# A nanobody against a bacterial DUF1801 domain-containing protein

Look first at one methionine, on a loop of our target, a bacterial DUF1801 domain-containing protein. In the starting model, side chains from the nanobody's framework, CDR1 and CDR3 all gather around it. Nothing here rests on binding measurements: every structure and every outcome is computed.

Here is the target, possibly one domain of the full protein: MLKCNTIDEYIEQTPKDVQIILRKVRKLISELAPEASEKMAYGLATFYLNGNLVHFGAMKNHLGFYPSPSGIKAFEKELEGKYMYSKGAIQFPYDQEIPYELIGRITRFRIKENRSKD

And here is the starting nanobody: QVQLVESGGGLVQAGGSLRLSCAASGFSVSDYQMGWYRQAPGKQRELVAAINSSGRASYADFVKGRFTISRGNAKNTVYLQMNSLSVEDTAVYYCATSIDSGPLYFGNFYWGQGTQVTVSS

Here is the predicted structure of the unmutated complex.
């Protein structure tokens, strides 16, 4: 991957079938948080709303979704048995249907957390 | 430096058992979630079992009590004991982990090269 300054540039460097997934995730998050800003951080597509909100990116075999440790912890029971995850990342394999509804629910949780920090 | 090497696959008759092993290097299997995936030809790769850093195991619905994931921390190895195998379990089995890095716990996902399990009727 070449160094990218924008989410558009990042998506354009990914394989075409992955671009479809990334554009859907980006659209979903932007509609849930229209006041959030977009940027690249840590080599990942990043949404910012009163702090980092969520990150996502194309890995070799999966979509990486990074809703912070609090987002992982809050949804852990729903992830067990279905997805691999770490403290800060959930792995959604490309060769399975991407769970946009779940991504949306985790993002709403993170929006609520970030807005309450005021 | 992260490496996962699966072994223990092979040909087995229906109703039989196999024990798969995943030797890990470059990290401790006790520190991260470890999992087993499988992929049959022409099918989606699917999670079979996972064990988290606290030792809690979880399984896909199709396992139905037939498989057990465990780890040997002294040998830095993860196991999948597979019992009551059927033809539908025929697949390449992959060991996997997600390892946190950086200040936001960015997970890097790693797979082994896989081990073939073939269940004959």
């Amino acid at each position: 991957m070449l160094k990218c300054n924008t989410i558009d540039e990042y998506i354009e460097q990914t394989p075409k079938d992955v671009q479809i997934i990334l554009r859907k995730v980006r659209k979903l998050i932007s509609e849930l948080a229209p006041e959030a800003s977009e940027k690249m951080a840590y080599g990942l597509a990043t949404f910012y709303l009163n702090g980092n909100l969520v990150h996502f990116g194309a890995m070799k075999n999966h979509l990486g979704f990074y809703p912070s440790p609090s987002g992982i912890k809050a949804f852990e029971k729903e992830l067990e048995g279905k997805y691999m995850y770490s403290k800060g990342a959930i792995q959604f394999p490309y060769d399975q249907e991407i769970p946009y509804e779940l991504i949306g629910r985790i993002t709403r949780f993170r929006i609520k957390e970030n807005r309450s920090k005021d | 430096q992260v490496q996962l090497v699966e072994s223990g696959g092979g040909l087995v008759q229906a109703g039989g058992s196999l024990r798969l092993s995943c030797a890990a290097s470059g990290f401790s299997v006790s520190d991260y979630q470890m999992g087993w995936y499988r992929q049959a030809p022409g099918k989606q790769r699917e999670l079979v079992a996972a064990i988290n850093s606290s030792g809690r195991a979880s399984y896909a619905d199709f396992v139905k009590g037939r498989f057990t994931i465990s780890r040997g921390n002294a040998k830095n190895t993860v196991y999948l004991q597979m019992n009551s195998l059927s033809v539908e379990d025929t697949a390449v089995y992959y060991c996997a982990t997600s390892i946190d890095s950086g200040p936001l716990y960015f997970g890097n996902f790693y797979w082994g090269q896989g081990t073939q399990v073939t269940v004959s009727s």

Numbering is sequential along each chain, with no antibody scheme. Residues belong to the binder unless I assign them to the target. Each variant is built on, and compared with, the baseline, our best design so far.

## CDR3 and the surface around target Ser86 and Gln91

We begin with Asp100→Tyr and Phe109→Ile, and the modelled interface is about unchanged. Asp100 hydrogen-bonds to target Ser86 and the target Lys87 backbone, whereas tyrosine simply rests against that serine. Isoleucine keeps the phenylalanine's contacts with target His62 and Gln91 but loses target Met84. Neither swap is kept.

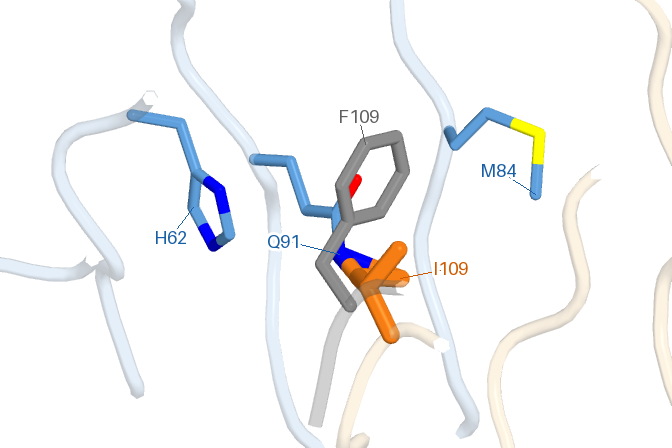
Phe109→Ile beside target His62, Met84 and Gln91, with the old side chain gray, the new one orange and target residues blue. Dashes in these pictures mark polar contacts in a single prediction; some don't hold up in repeat predictions, and the text doesn't count them.

Phe109→Met alone is predicted to impair binding. Where the ring lay against target His62, Met84 and Gln91, we now have no reliable pose. Perhaps a flexible chain fills that space less well.

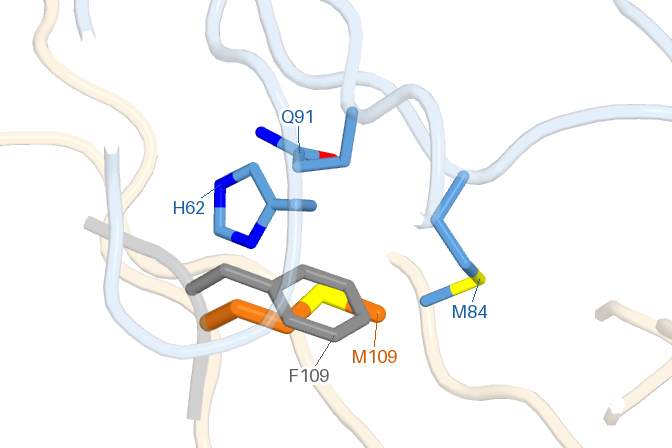
Phe109→Met, with target His62, Met84 and Gln91.

With Ser58→Ile and Asp100→Phe, the modelled interface deteriorates. Both swaps replace hydrogen-bonding residues, Ser58 being linked to the backbone of target Gly81. The new arrangement is uncertain, and we cannot divide the blame.

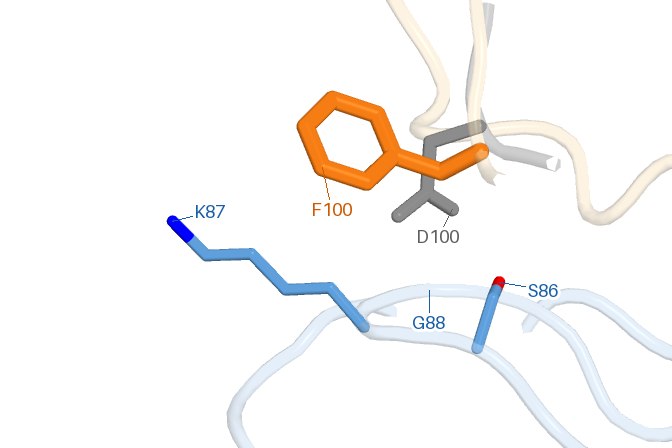
Asp100→Phe near target Ser86, Lys87 and Gly88.

Ser98→Ala with Asp100→Glu is predicted to stabilize the complex. Position 98 trades a hydrogen bond to target Gln91 for packing against it, while Glu100 leans on target Ser86 without the aspartate's hydrogen bonds. Elsewhere, Tyr37 reaches target Pro93 and the Phe109 backbone bonds to target Asn61, though Gln44 lets go of target Asp95. The binder may be settling differently as a whole. Both swaps enter the baseline.

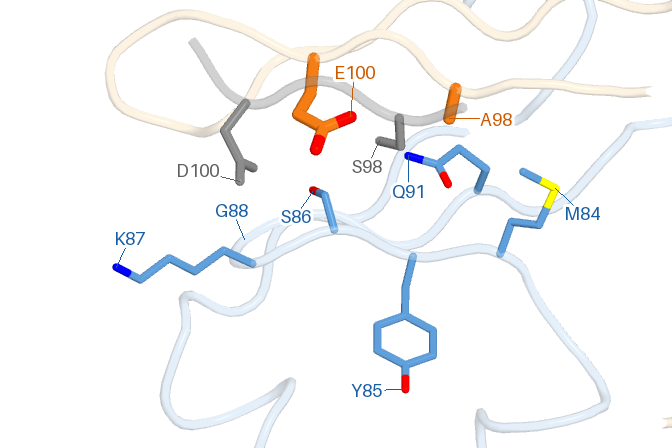
Ser98→Ala and Asp100→Glu along target Met84 to Gly88 and Gln91.

Glu100→Gln leaves predicted binding much as it was. The amide hydrogen-bonds to target Ser86 and Gln91, where glutamate only packed on the serine. Negative charge seems dispensable here, but Glu100 stays.

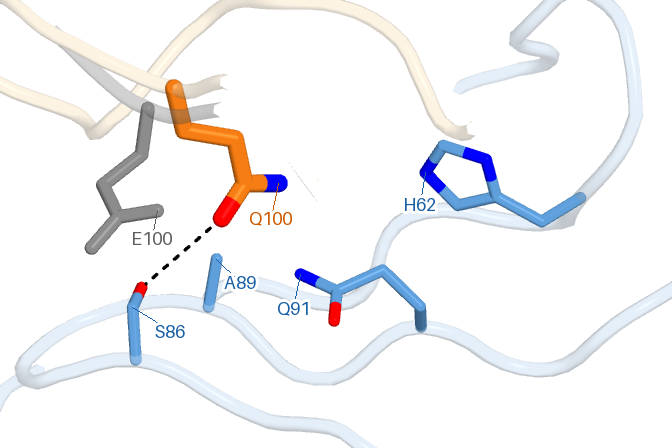
Glu100→Gln among target His62, Ser86, Ala89 and Gln91.

## The margins of CDR1 and CDR2

Next come Met34→Arg and Tyr59→Asp, and the modelled interface holds level. Before and after, these positions merely graze target Met84 and Gly81, respectively. Tyr32 gains packing along target Tyr85 to Lys87, perhaps offset by lost framework contacts with target Pro93 and Glu97. The baseline stands.

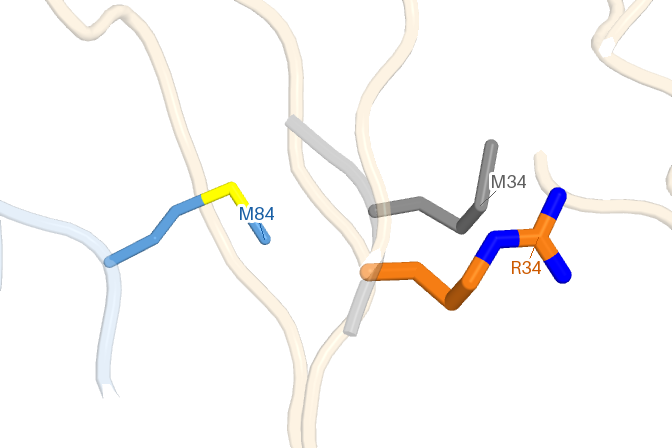
Met34→Arg next to target Met84.

## CDR3 between target Tyr42 and Gln91

Leu104→Asp is predicted to destabilize the complex. Leucine sits against target Tyr42 and His55, and the aspartate cannot be placed with confidence. A short, charged group probably pays to shed water without covering those rings well.

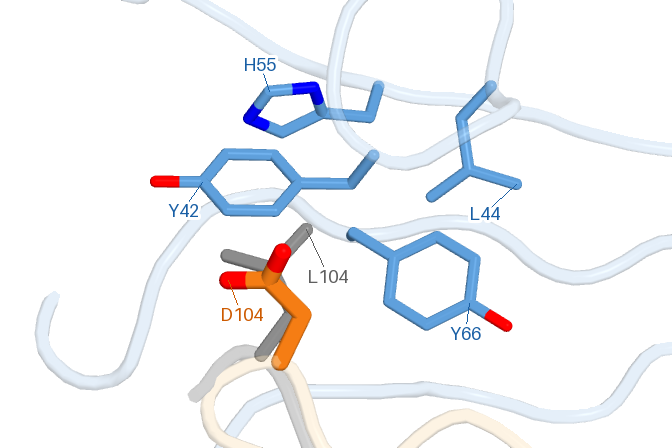
Leu104→Asp, laid onto the earlier design's pose, with target Tyr42, Leu44, His55 and Tyr66.

When we combine Pro103→Tyr and Gly107→Phe, the modelled interface deteriorates sharply. The proline only brushes target Tyr42, and the glycine target Met59, His62 and Tyr66, so the old contacts explain little, and no dependable pose emerges. Proline restricts a backbone and glycine permits unusual turns, so the loop's shape may be at stake.

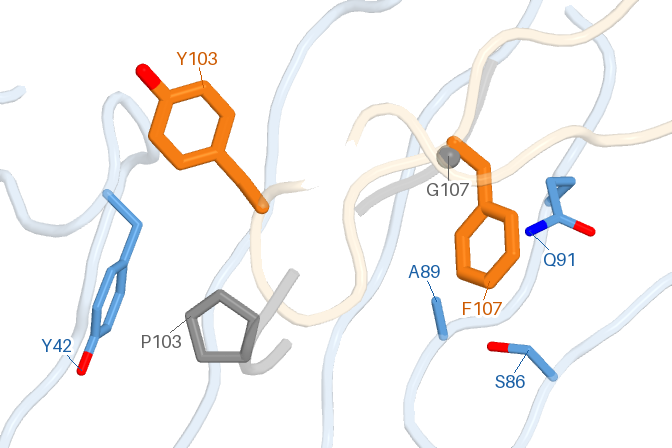
Pro103→Tyr and Gly107→Phe, with target Tyr42, Ser86, Ala89 and Gln91.

Ala98→Gln is predicted to impair binding severely. Alanine's methyl group fits against target Gln91, while the glutamine variant has no trustworthy placement. Since serine is also accommodated, I suspect there is room only for something small.

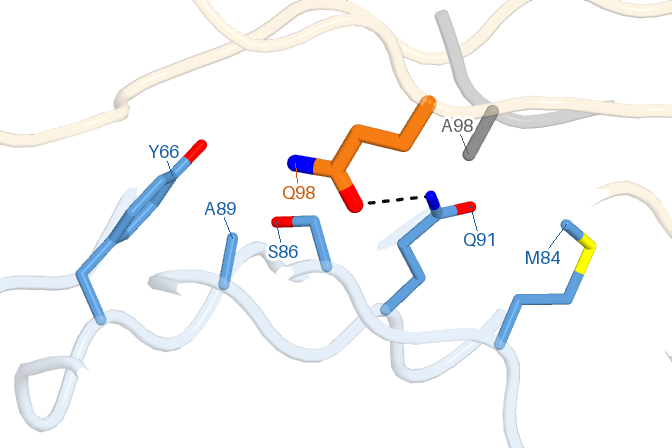
Ala98→Gln amid target Tyr66, Met84, Ser86, Ala89 and Gln91.

Take Ser28→Thr with Glu100→Asp: the pair is predicted to destabilize the complex. Position 28 makes no lasting contact either way. Aspartate recovers its hydrogen bonds to target Ser86 and Lys87, yet Tyr37 and Gln44 lose target Pro93 and Glu97. The shorter side chain may gain local bonds at the expense of the wider fit, although this variant does not isolate it.

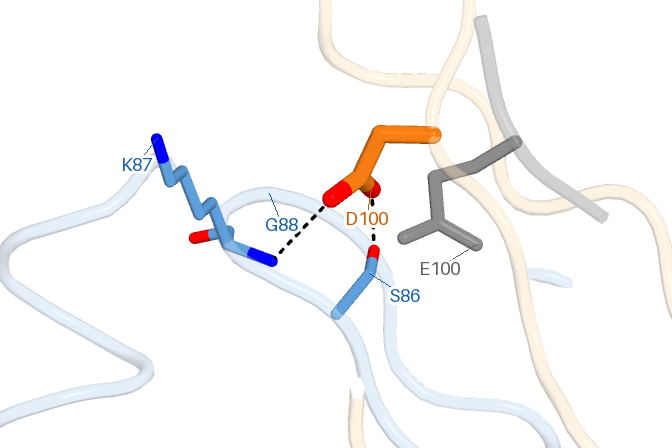
Glu100→Asp beside target Ser86, Lys87 and Gly88.

Leu104→Phe makes little difference to predicted binding. The ring keeps target Tyr42 and gives up target His55, suggesting that either hydrophobic side chain can serve. We retain leucine.

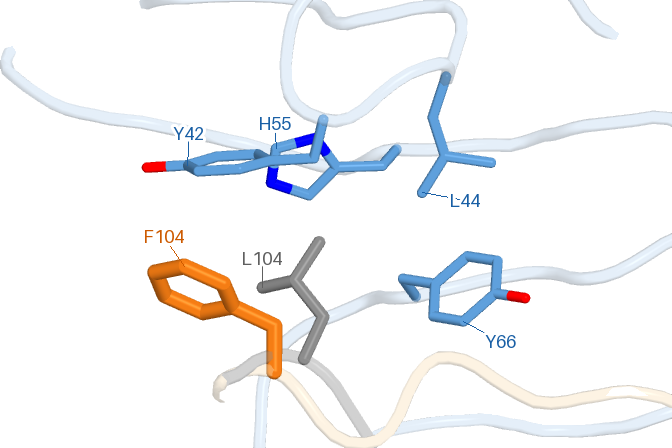
Leu104→Phe facing target Tyr42, Leu44, His55 and Tyr66.

## CDR2 and target Glu76, Glu80 and Tyr85

With Asn52→Lys, the modelled interface improves. Asparagine has no consistent partner, but lysine forms salt bridges with target Glu76 and Glu80, and both packs against and hydrogen-bonds to target Tyr85. Its reach and positive charge appear to suit this acidic patch. Lys52 joins the baseline.

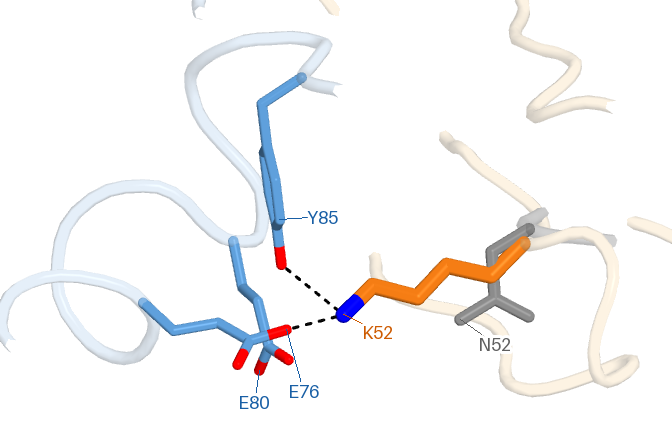
Asn52→Lys with target Glu76, Glu80 and Tyr85.

## CDR3 around target Tyr66

Tyr105→Ala leaves the predicted stability of the complex about the same. Packing on target Lys87 and Gly88 disappears, and alanine only skims the surface, so the ring seems expendable. Meanwhile Lys52 exchanges its salt bridge to target Glu76 for a bond to the target Tyr85 backbone. This swap is not carried forward.

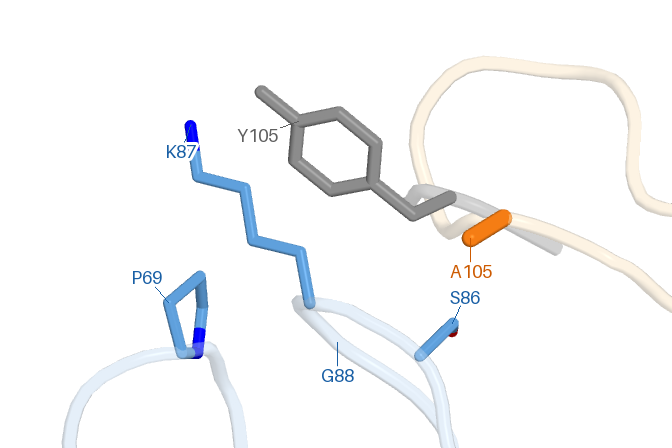
Tyr105→Ala near target Pro69, Ser86, Lys87 and Gly88.

Together, Tyr105→Gly and Phe106→Leu are predicted to improve binding. Glycine surrenders the tyrosine's packing, and leucine meets target Leu44 and Tyr66 just as phenylalanine did. The Arg45 backbone switches its hydrogen bond from target Gln96 to target Asp95, and Lys52 shifts as in the previous variant. These contacts offer no clear explanation, though a more pliable loop might help. We keep both swaps.

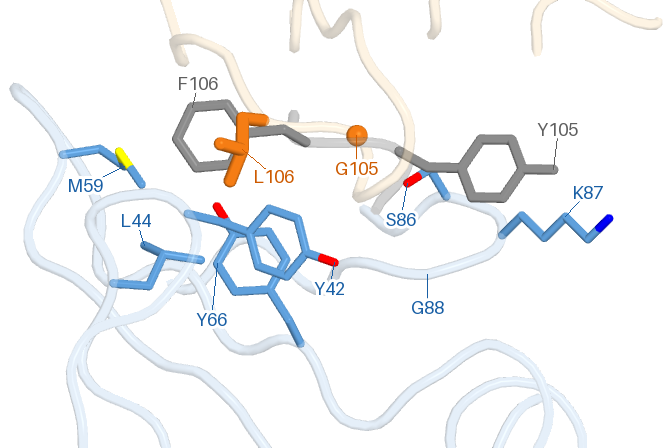
Tyr105→Gly and Phe106→Leu, with target Leu44, Tyr66, Lys87 and Gly88.

Under Glu100→Asp and Leu106→Phe, the modelled interface deteriorates. In this baseline Glu100 hydrogen-bonds to target Ser86 and Gln91, whereas aspartate scarcely reaches the serine. Phenylalanine keeps the leucine's partners and adds target Tyr42. Lost reach at 100 is a plausible cause, but the swaps are not separated.

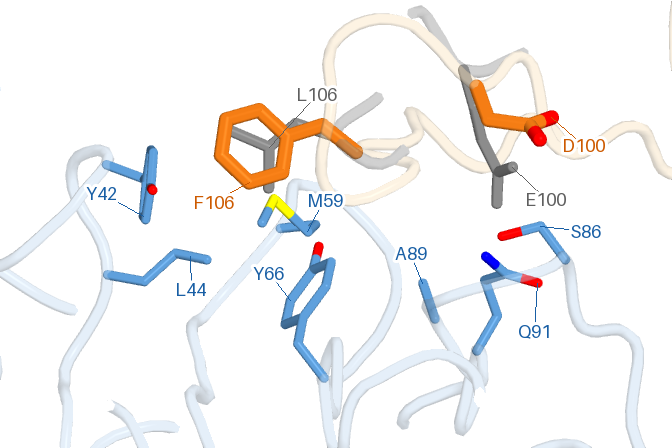
Glu100→Asp and Leu106→Phe, with target Tyr42, Leu44, Tyr66, Ser86 and Gln91.

Now Leu106→Glu, which is predicted to stabilize the complex. Glutamate stays against target Tyr66 and loses target Leu44, while Pro103 comes to rest on target Tyr42. No new salt bridge or hydrogen bond accounts for this, so the loop may simply sit more comfortably. Glu106 goes into the baseline.

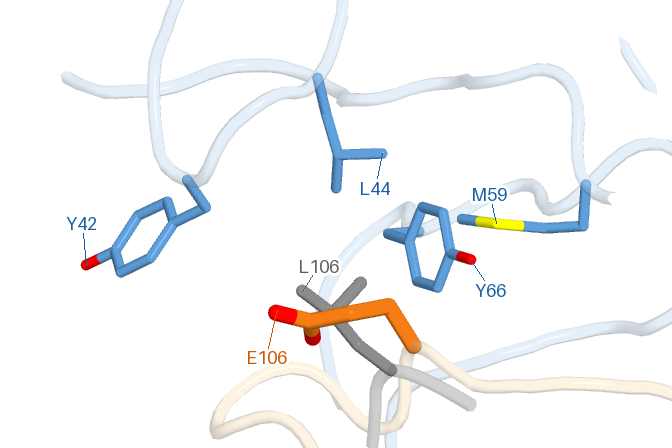
Leu106→Glu among target Tyr42, Leu44, Met59 and Tyr66.

## CDR1 at target Met84

Gln33→Tyr is predicted to destabilize the complex greatly. Glutamine lies against target Met84 while hydrogen-bonding to target Gln91 and the target Tyr85 backbone. Tyrosine packs against target Met84 and Tyr85 but makes neither bond. Lys52 also loses its bond to that backbone, despite regaining target Glu76. A bulky ring apparently cannot replace the amide's polar links.

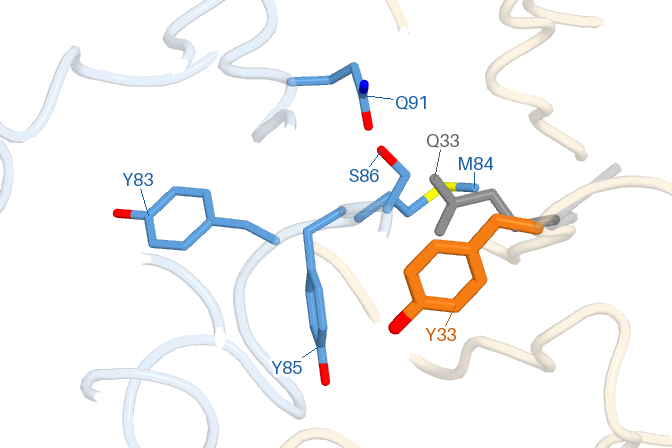
Gln33→Tyr beside target Met84, Tyr85 and Gln91.

## The interface as a whole

The best design carries Asn52→Lys, Ser98→Ala, Asp100→Glu, Tyr105→Gly and Phe106→Glu. Its interface is modelled with confidence and improves greatly on the start.

Its sequence is: QVQLVESGGGLVQAGGSLRLSCAASGFSVSDYQMGWYRQAPGKQRELVAAIKSSGRASYADFVKGRFTISRGNAKNTVYLQMNSLSVEDTAVYYCATAIESGPLGEGNFYWGQGTQVTVSS

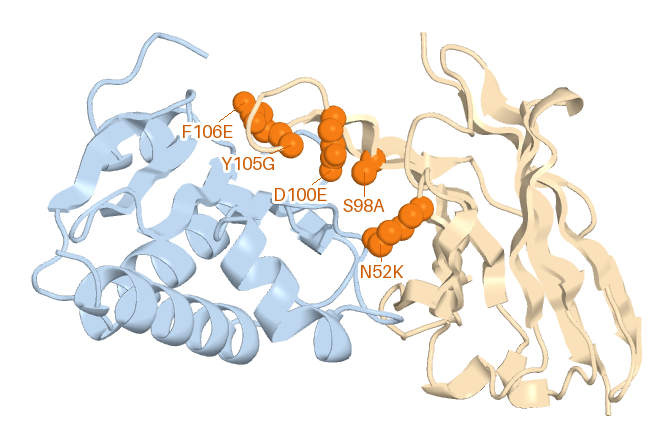
The final complex, with the target pale blue, the binder pale orange and side chains that differ from the start as orange spheres.

So what does this target want? The predictions favor surrounding target Met84 with Tyr37, Phe109 and the hydrogen-bonding amide of Gln33. Nearby, they favor a small residue at 98 and a long polar one at 100, glutamate or glutamine, able to reach target Ser86 and Gln91. In CDR2 they favor lysine at 52, which ends up against target Tyr85 while Arg56 pairs with target Glu76 and Glu80. Framework Arg45 and Trp111 hold target Asp95, though no swap tests them.

Toward target Tyr42 and Tyr66, the preference is for a hydrophobic residue at 104 and, with glycine at 105, glutamate at 106. The predictions disfavor tyrosine at 33, glutamine at 98, aspartate at 104, methionine at 109, and aromatic rings replacing Pro103 and Gly107 together.